Nanobody mutations against a Bacteroidota PepSY-like protein

The target was a beta-lactamase-inhibitor-like PepSY-like domain-containing protein from unclassified Bacteroidota.

Target sequence: MSFSFLKKDHKSIPEFINLKLFTFFPRAINIEWNKNQNTFEALFYMDEVELIAKLNDKGELIEYKKNIRKNEIPETVRLKTCEHGEIMSAIAIYFGEKEHYEIIIRQKDLVRYLLILDSQGTLLEKRMV

Starting nanobody, numbered sequentially along the chain: QVQLQESGGGLVQAGGSLRLSCAASGSTRGIREMGWYRQAPGKQRELVAVIERLGTNYADSVKGRFTISRDNAKNTVYLQMDSLRPEDTAVYYCNAFSGFFTIKDYWGQGTQVTVSS

Modelled complex:
């Protein structure tokens, strides 16, 4: 039994899509669904970690993101990121066979930057946020 | 949308203490950072303290006197302000930074802190 009566959620997703989420994330809780054209996004928690998963209309997992701890950042990514500033938050992004990291850093002047790196530590994007 | 509600401001004598609270509600999933900023009359808003999963950061002017903390279950951050000085007088604003879904800052309405000499 959910507390959905307290929020006006549009739960217009097919039940098989909801069931498919659990095949990928068996312990997902507090799931909120959004539908965009032919894709479905789930916002949820699993093992106290906040995640977003995107499934297509066949229930295949296209992409997911999770908030990660500093010790879960690969060393090459962490070292490269630390050259730019103090790490304030990190998100792992998984799509296809690729793994990217979206990291917010803060420099000594307290300005925030968003860095996107691949799994090898290559800086793909840096921008002020 | 994220709504931020500050509380705990007021009038205090120099050397005293206050504890500010900021509760986040609404679509709070995806908040990556929360913090406190302040703005004195005629001055620009300045960062005081920030907290996220991996660490904290403080403005040099408040290091050792202010402590930011978070209750993740309540989506609430606290600013413990000790050894207050008249120059700490300002409106204190809570900030939440969303960077999981979209890059966006959310602001509270502010709470006045007045430190008398």

All structures, and the binding outcomes drawn from them, were computed rather than measured.

When L54F/T102E was introduced into the starting nanobody, the predicted verdict for binding was improvement. In CDR2, L54 had rested against the target's R69, K70, M88 and S89, and F54 kept these while also reaching I87. Position 102 in CDR3 had no lasting contact before or after. Elsewhere, binder R53 gained a hydrogen bond to target N67, and binder F100 picked up target L43 and N67. The broader ring plausibly covered its patch better, although neither mutation was tested alone. This design became the template, the running best on which further mutations were made.

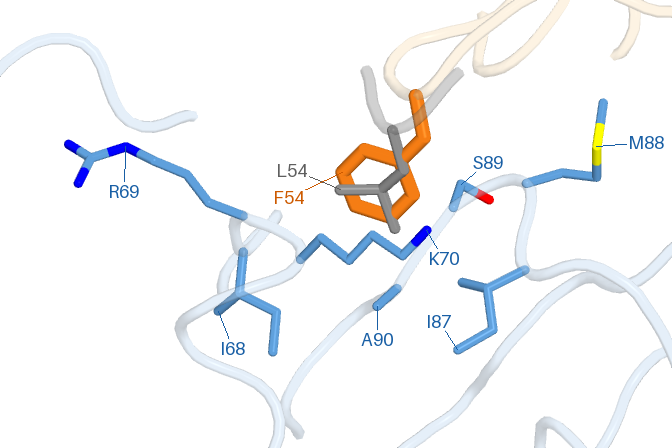
L54F, with the old side chain in gray, the new one in orange, and target residues including R69, K70, I87 and M88 in blue. In every panel, a dashed line is a polar contact in that particular model; the description keeps to bonds found in a majority of the models.

In mutant R53K/F54L, predicted target binding was preserved. R53 in CDR2 had hydrogen-bonded to target N67 and the backbone of I68, whereas K53 found no steady partner. L54 retained only target K70 from the patch the ring had covered. These losses did not explain the level result, though R53 had also sat close to the like-charged target R69, so easing that repulsion may have compensated. The template stayed as it was.

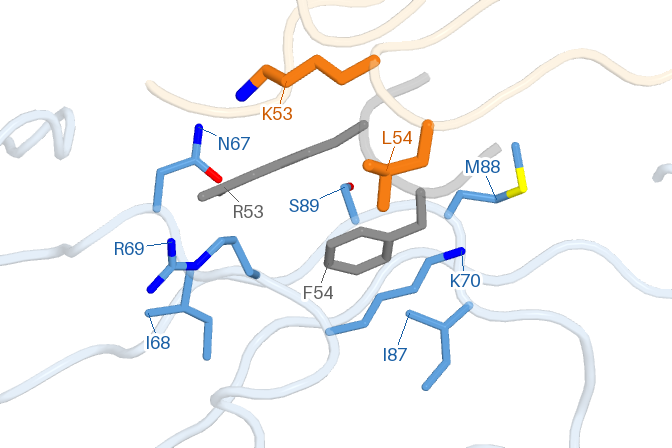
R53K/F54L beside target N67, I68, R69, K70 and M88.

The model output for N57S was essentially unaltered binding. N57 in CDR2 had leaned on target L110, and the shorter serine only grazed the target's E86, M88 and L110. A small polar side chain against a leucine probably offered little that could be lost. The mutation was not kept.

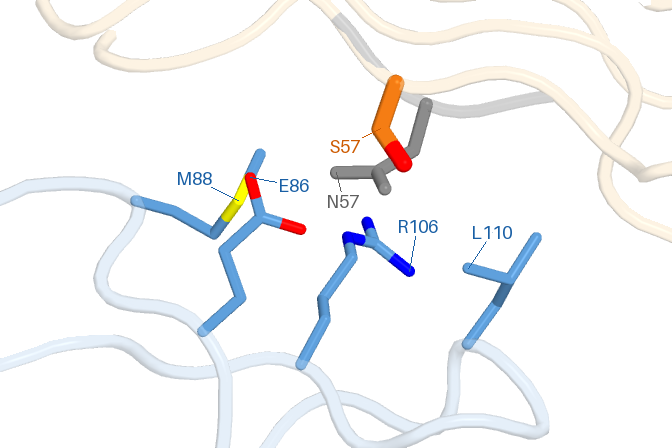
N57S near target E86, M88, R106 and L110.

For E33N/F100N, predicted binding was far lower. E33 in CDR1 had formed salt bridges with target R106 and R112, while F100 in CDR3 had lain against a broad target surface including L43, L51, I52 and I91. The mutant could not be placed reliably on the target, so its contacts were unknown. Asparagine supplies neither a negative charge nor a large nonpolar face, and either loss, or both, could have been responsible. The design was dropped.

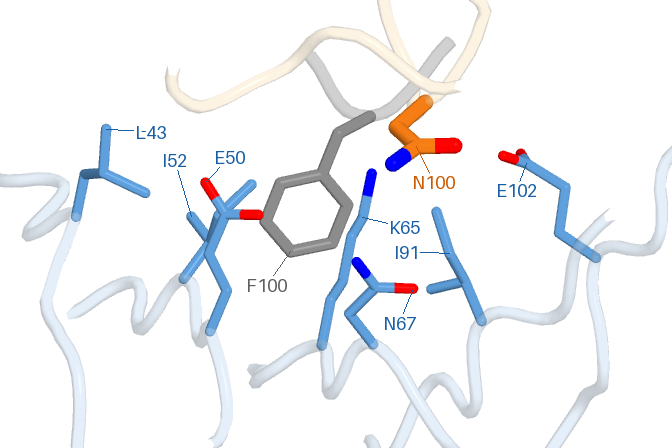
F100N laid onto the template's pose, among target residues including L43, I52, K65 and I91.

The short version for E52T was likely much better binding. E52 in CDR2 had simply rested on target M88, and threonine kept that contact while adding a hydrogen bond to the M88 backbone. A short side chain bearing both a hydroxyl and a methyl probably suited this strand better than a long, charged one. Binder F54 also reached target A90, although binder V50 and N57 lost packing contacts and R53 lost its bond to target N67. This design became the template.

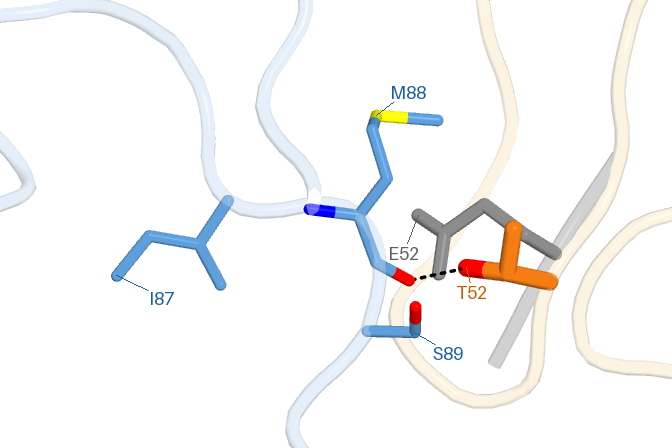
E52T against target I87, M88 and S89.

With I103M introduced, the computed verdict for binding was no real change. I103 in CDR3 had touched target L114 and V129; methionine kept L114 and exchanged V129 for the target's E102. The position seemed able to accept either nonpolar shape, and the template retained isoleucine.

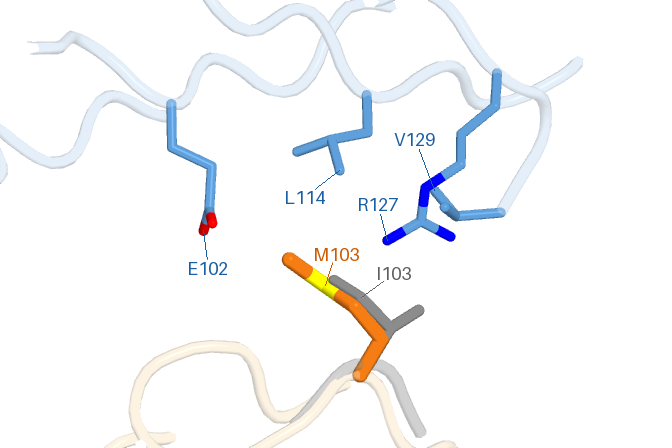
I103M with target E102, L114, R127 and V129.

Mutant G30T/Y58E left modelled target binding about where it was. The backbone of G30 in CDR1 had hydrogen-bonded to target E50, and Y58 in CDR2 had only brushed target L110. Neither replacement held a steady contact, but binder R29 now met target E50 and binder V50 met target M88. The lost bond was perhaps minor, or offset by this new packing. Neither mutation was carried forward.

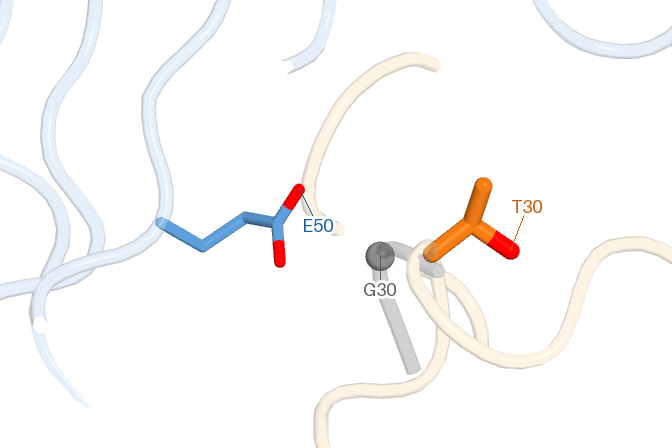
G30T next to target E50.

For F97L, the model returned impaired binding. F97 in CDR3 had sat against target I104 and R112, and leucine touched the same residues. Elsewhere, binder R32 stopped packing against target S89 and binder R53 against target R69, while binder F54 gained target I68. A flat ring can cover an isoleucine and the face of an arginine more fully than leucine can, which may be why the same partners did not give the same result. The template kept F97.

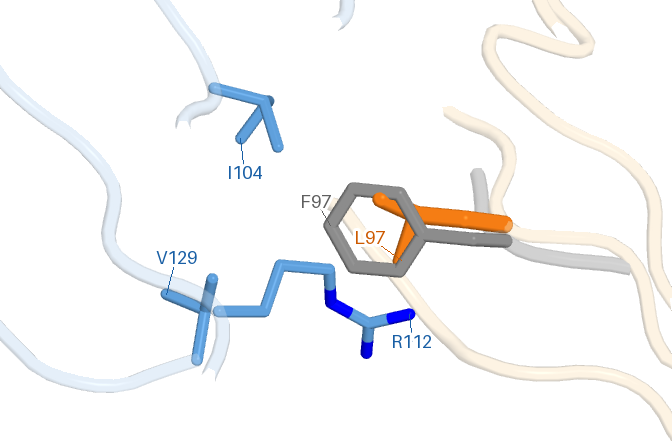
F97L beside target I104, R112 and V129.

For F54M/F101M, expected binding to the target was lower. M54 kept most of the CDR2 ring's partners but lost target I73. In CDR3, F101 had contacted target F5, L6, L43 and I52, of which methionine held only F5 and I52. Binder R32 and R53 again lost their packing with target S89 and R69. Flexible chains may have filled these surfaces less well than rigid rings, but the cost could not be assigned to either mutation. Both were discarded.

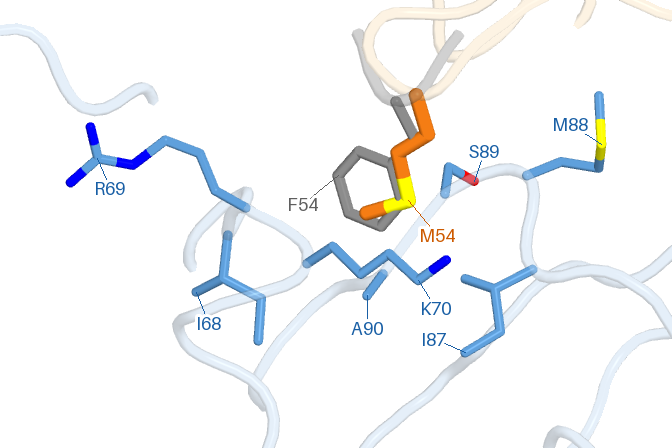
F54M with target I68 through K70 and I87 through A90.

In short, A59S likely made no difference to binding. Alanine and serine at this CDR2 position each just skimmed target L110. The added hydroxyl apparently found nothing useful at the rim of the interface, and the template was unchanged.

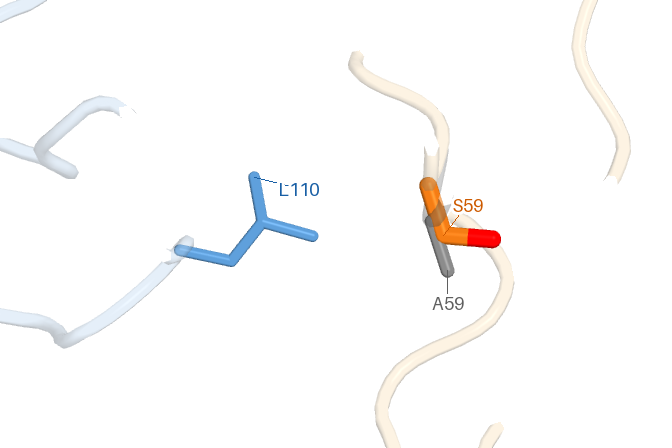
A59S near target L110.

Once R32N/N57K was introduced, the predicted verdict was improved binding. R32 in CDR1 had made a salt bridge with target E102, hydrogen-bonded to its backbone and to S89, and lain against S89, I91 and I104. The smaller N32 still touched target S89 and formed a hydrogen bond to N67. In CDR2, N57 had by now been hydrogen-bonding to target E86; lysine turned this into a salt bridge and stretched along target R106 and L110. Binder F100 lost target L43. The new charge pair and hydrogen bond plausibly outweighed what was given up, though their shares could not be separated. Both mutations entered the template.

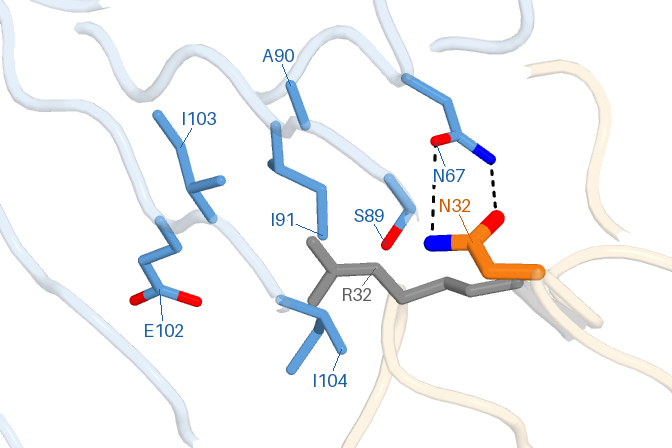
R32N among target N67, S89, I91, E102 and I104.

In mutant F54M/F100I, computed target binding was diminished. M54 touched the same target residues as F54 had. In CDR3, I100 kept target L51, I52 and I91 and made a backbone hydrogen bond to K65, but gave up the ring's packing with E50, K65, K66 and N67. The smaller footprint suggested a cost at position 100, without ruling out one from methionine. The template kept both phenylalanines.

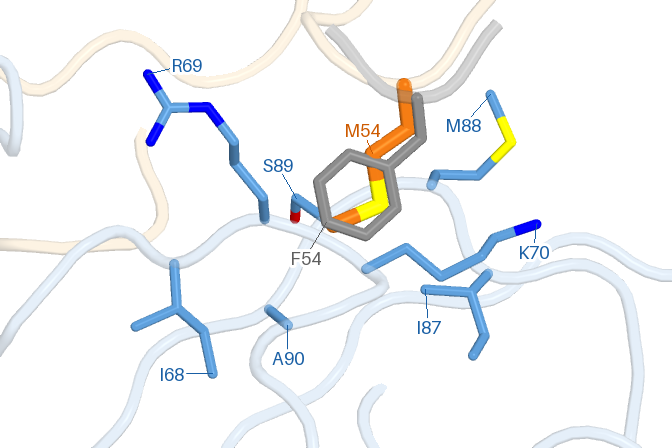
F54M facing target R69, K70, I87, M88, S89 and A90.

The model output for F54A was impaired binding. The CDR2 ring had spanned two stretches of the target, R69 to K70 and I87 to A90, whereas alanine scarcely reached I87 and M88. As a lone mutation, it suggested that side-chain bulk across this patch mattered. It was not kept.

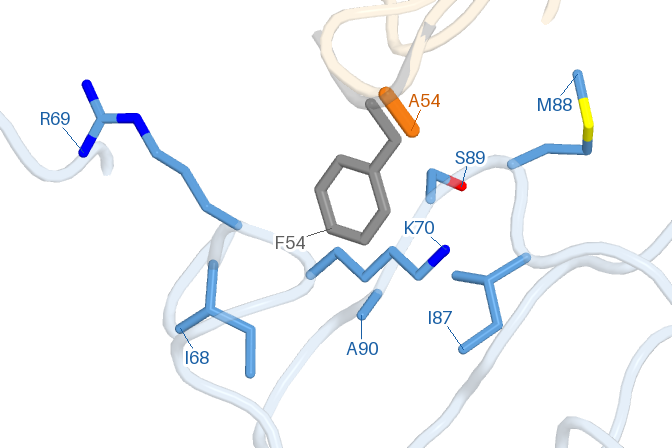
F54A with target R69, K70 and I87 through A90.

For E33L/T52V, modelled binding was far lower. Leucine removed the CDR1 charge that had paired with target R106 and R112. Valine, though shaped like threonine, lacked the hydroxyl available in CDR2 for bonding to the target's M88 backbone. No dependable bound arrangement emerged, so new contacts could not be read. A nonpolar group facing unsatisfied polar partners could have been costly at either site. The template was retained.

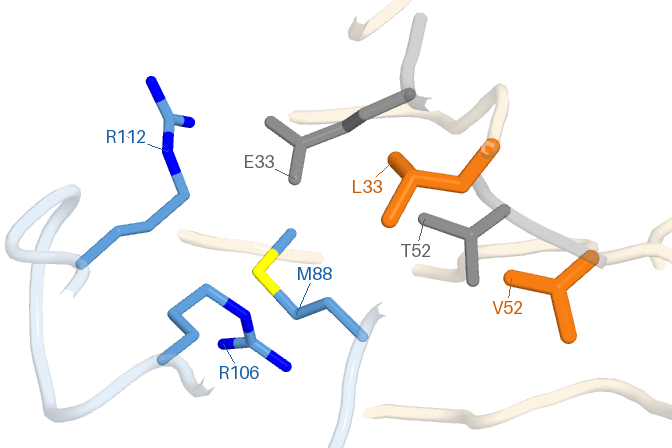
E33L/T52V with target M88, R106 and R112.

The short version for F54V was likely much worse binding. Of the whole patch beneath the CDR2 ring, valine contacted only target M88. Lost coverage alone did not explain why the drop exceeded that for the smaller alanine; branching close to the backbone may have fitted this loop poorly. F54 stayed.

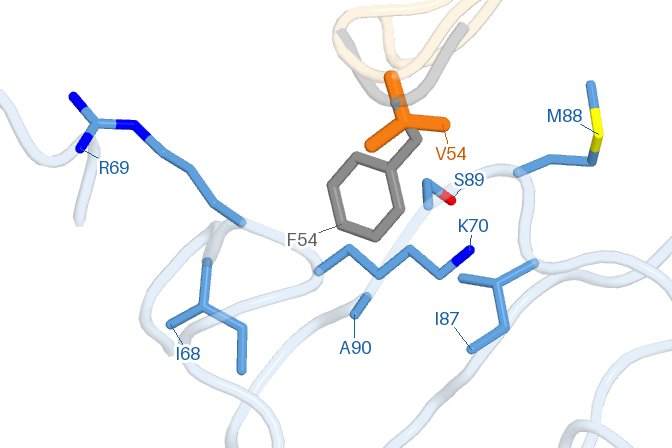
F54V beside target R69, K70, I87, M88 and S89.

When V50Y/K57R was introduced, the predicted verdict for binding was severe impairment. In CDR2, V50 had made only glancing contact with target M88 and R106, while tyrosine pressed against both and hydrogen-bonded to E86. R57 kept the salt bridge to target E86 but no longer lay along R106 and L110. Other contacts appeared, including a salt bridge from binder R53 to target E50. However, binder T52 lost its bond to the target's M88 backbone, binder G30 its bond to target E50, and framework L47 its contact with target R106. The added bulk may have pushed the interface out of register. The design was dropped.

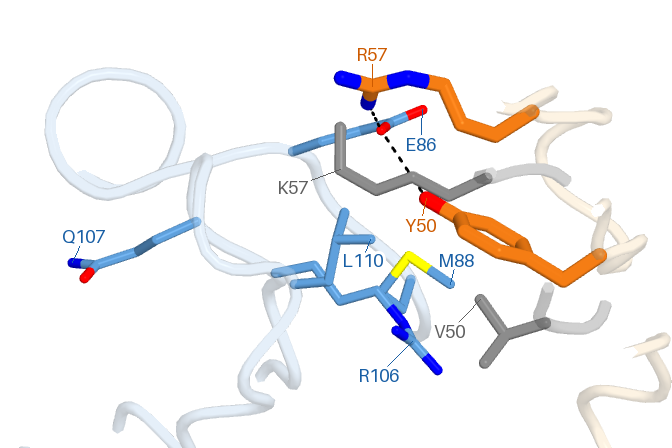
V50Y/K57R among target E86, M88, R106, Q107 and L110.

The best design overall was the last template, R32N/E52T/L54F/N57K/T102E, which was predicted to bind far better than the starting nanobody and had a confidently modelled interface.

Final sequence: QVQLQESGGGLVQAGGSLRLSCAASGSTRGINEMGWYRQAPGKQRELVAVITRFGTKYADSVKGRFTISRDNAKNTVYLQMDSLRPEDTAVYYCNAFSGFFEIKDYWGQGTQVTVSS

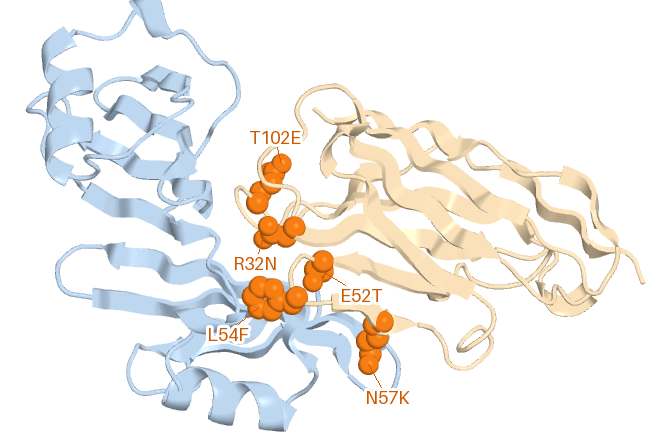
The whole final complex, with the target in pale blue, the binder in pale orange, and the side chains of R32N/E52T/L54F/N57K/T102E as orange spheres.

The predictions favored a binder that laid aromatic rings across the target's strands: F54 over I87 to A90 and neighboring R69 and K70, F97 on I104 and R112, F100 on the surface around I52 and I91, and F101 on L43 and I52. Lone mutations supported F54 and F97, although leucine at 54 was tolerated alongside R53K. The evidence for F100 and F101 came only from paired mutations.

Among polar positions, the clearest predicted preference was threonine at 52, bonded to the target's M88 backbone. The small amide N32 and the positive K57, facing target N67 and E86 respectively, were favored as a pair. An acid at 33, opposite target R106 and R112, appeared worth keeping, though it was never changed alone. Binder positions 30, 58, 59 and 103 tolerated the replacements tried without benefit. The predictions argued against alanine or valine at 54, trading the CDR3 rings for nonaromatic side chains, stripping the charge at 33 together with the hydroxyl at 52, and enlarging 50 and 57 together, even where that created new contacts.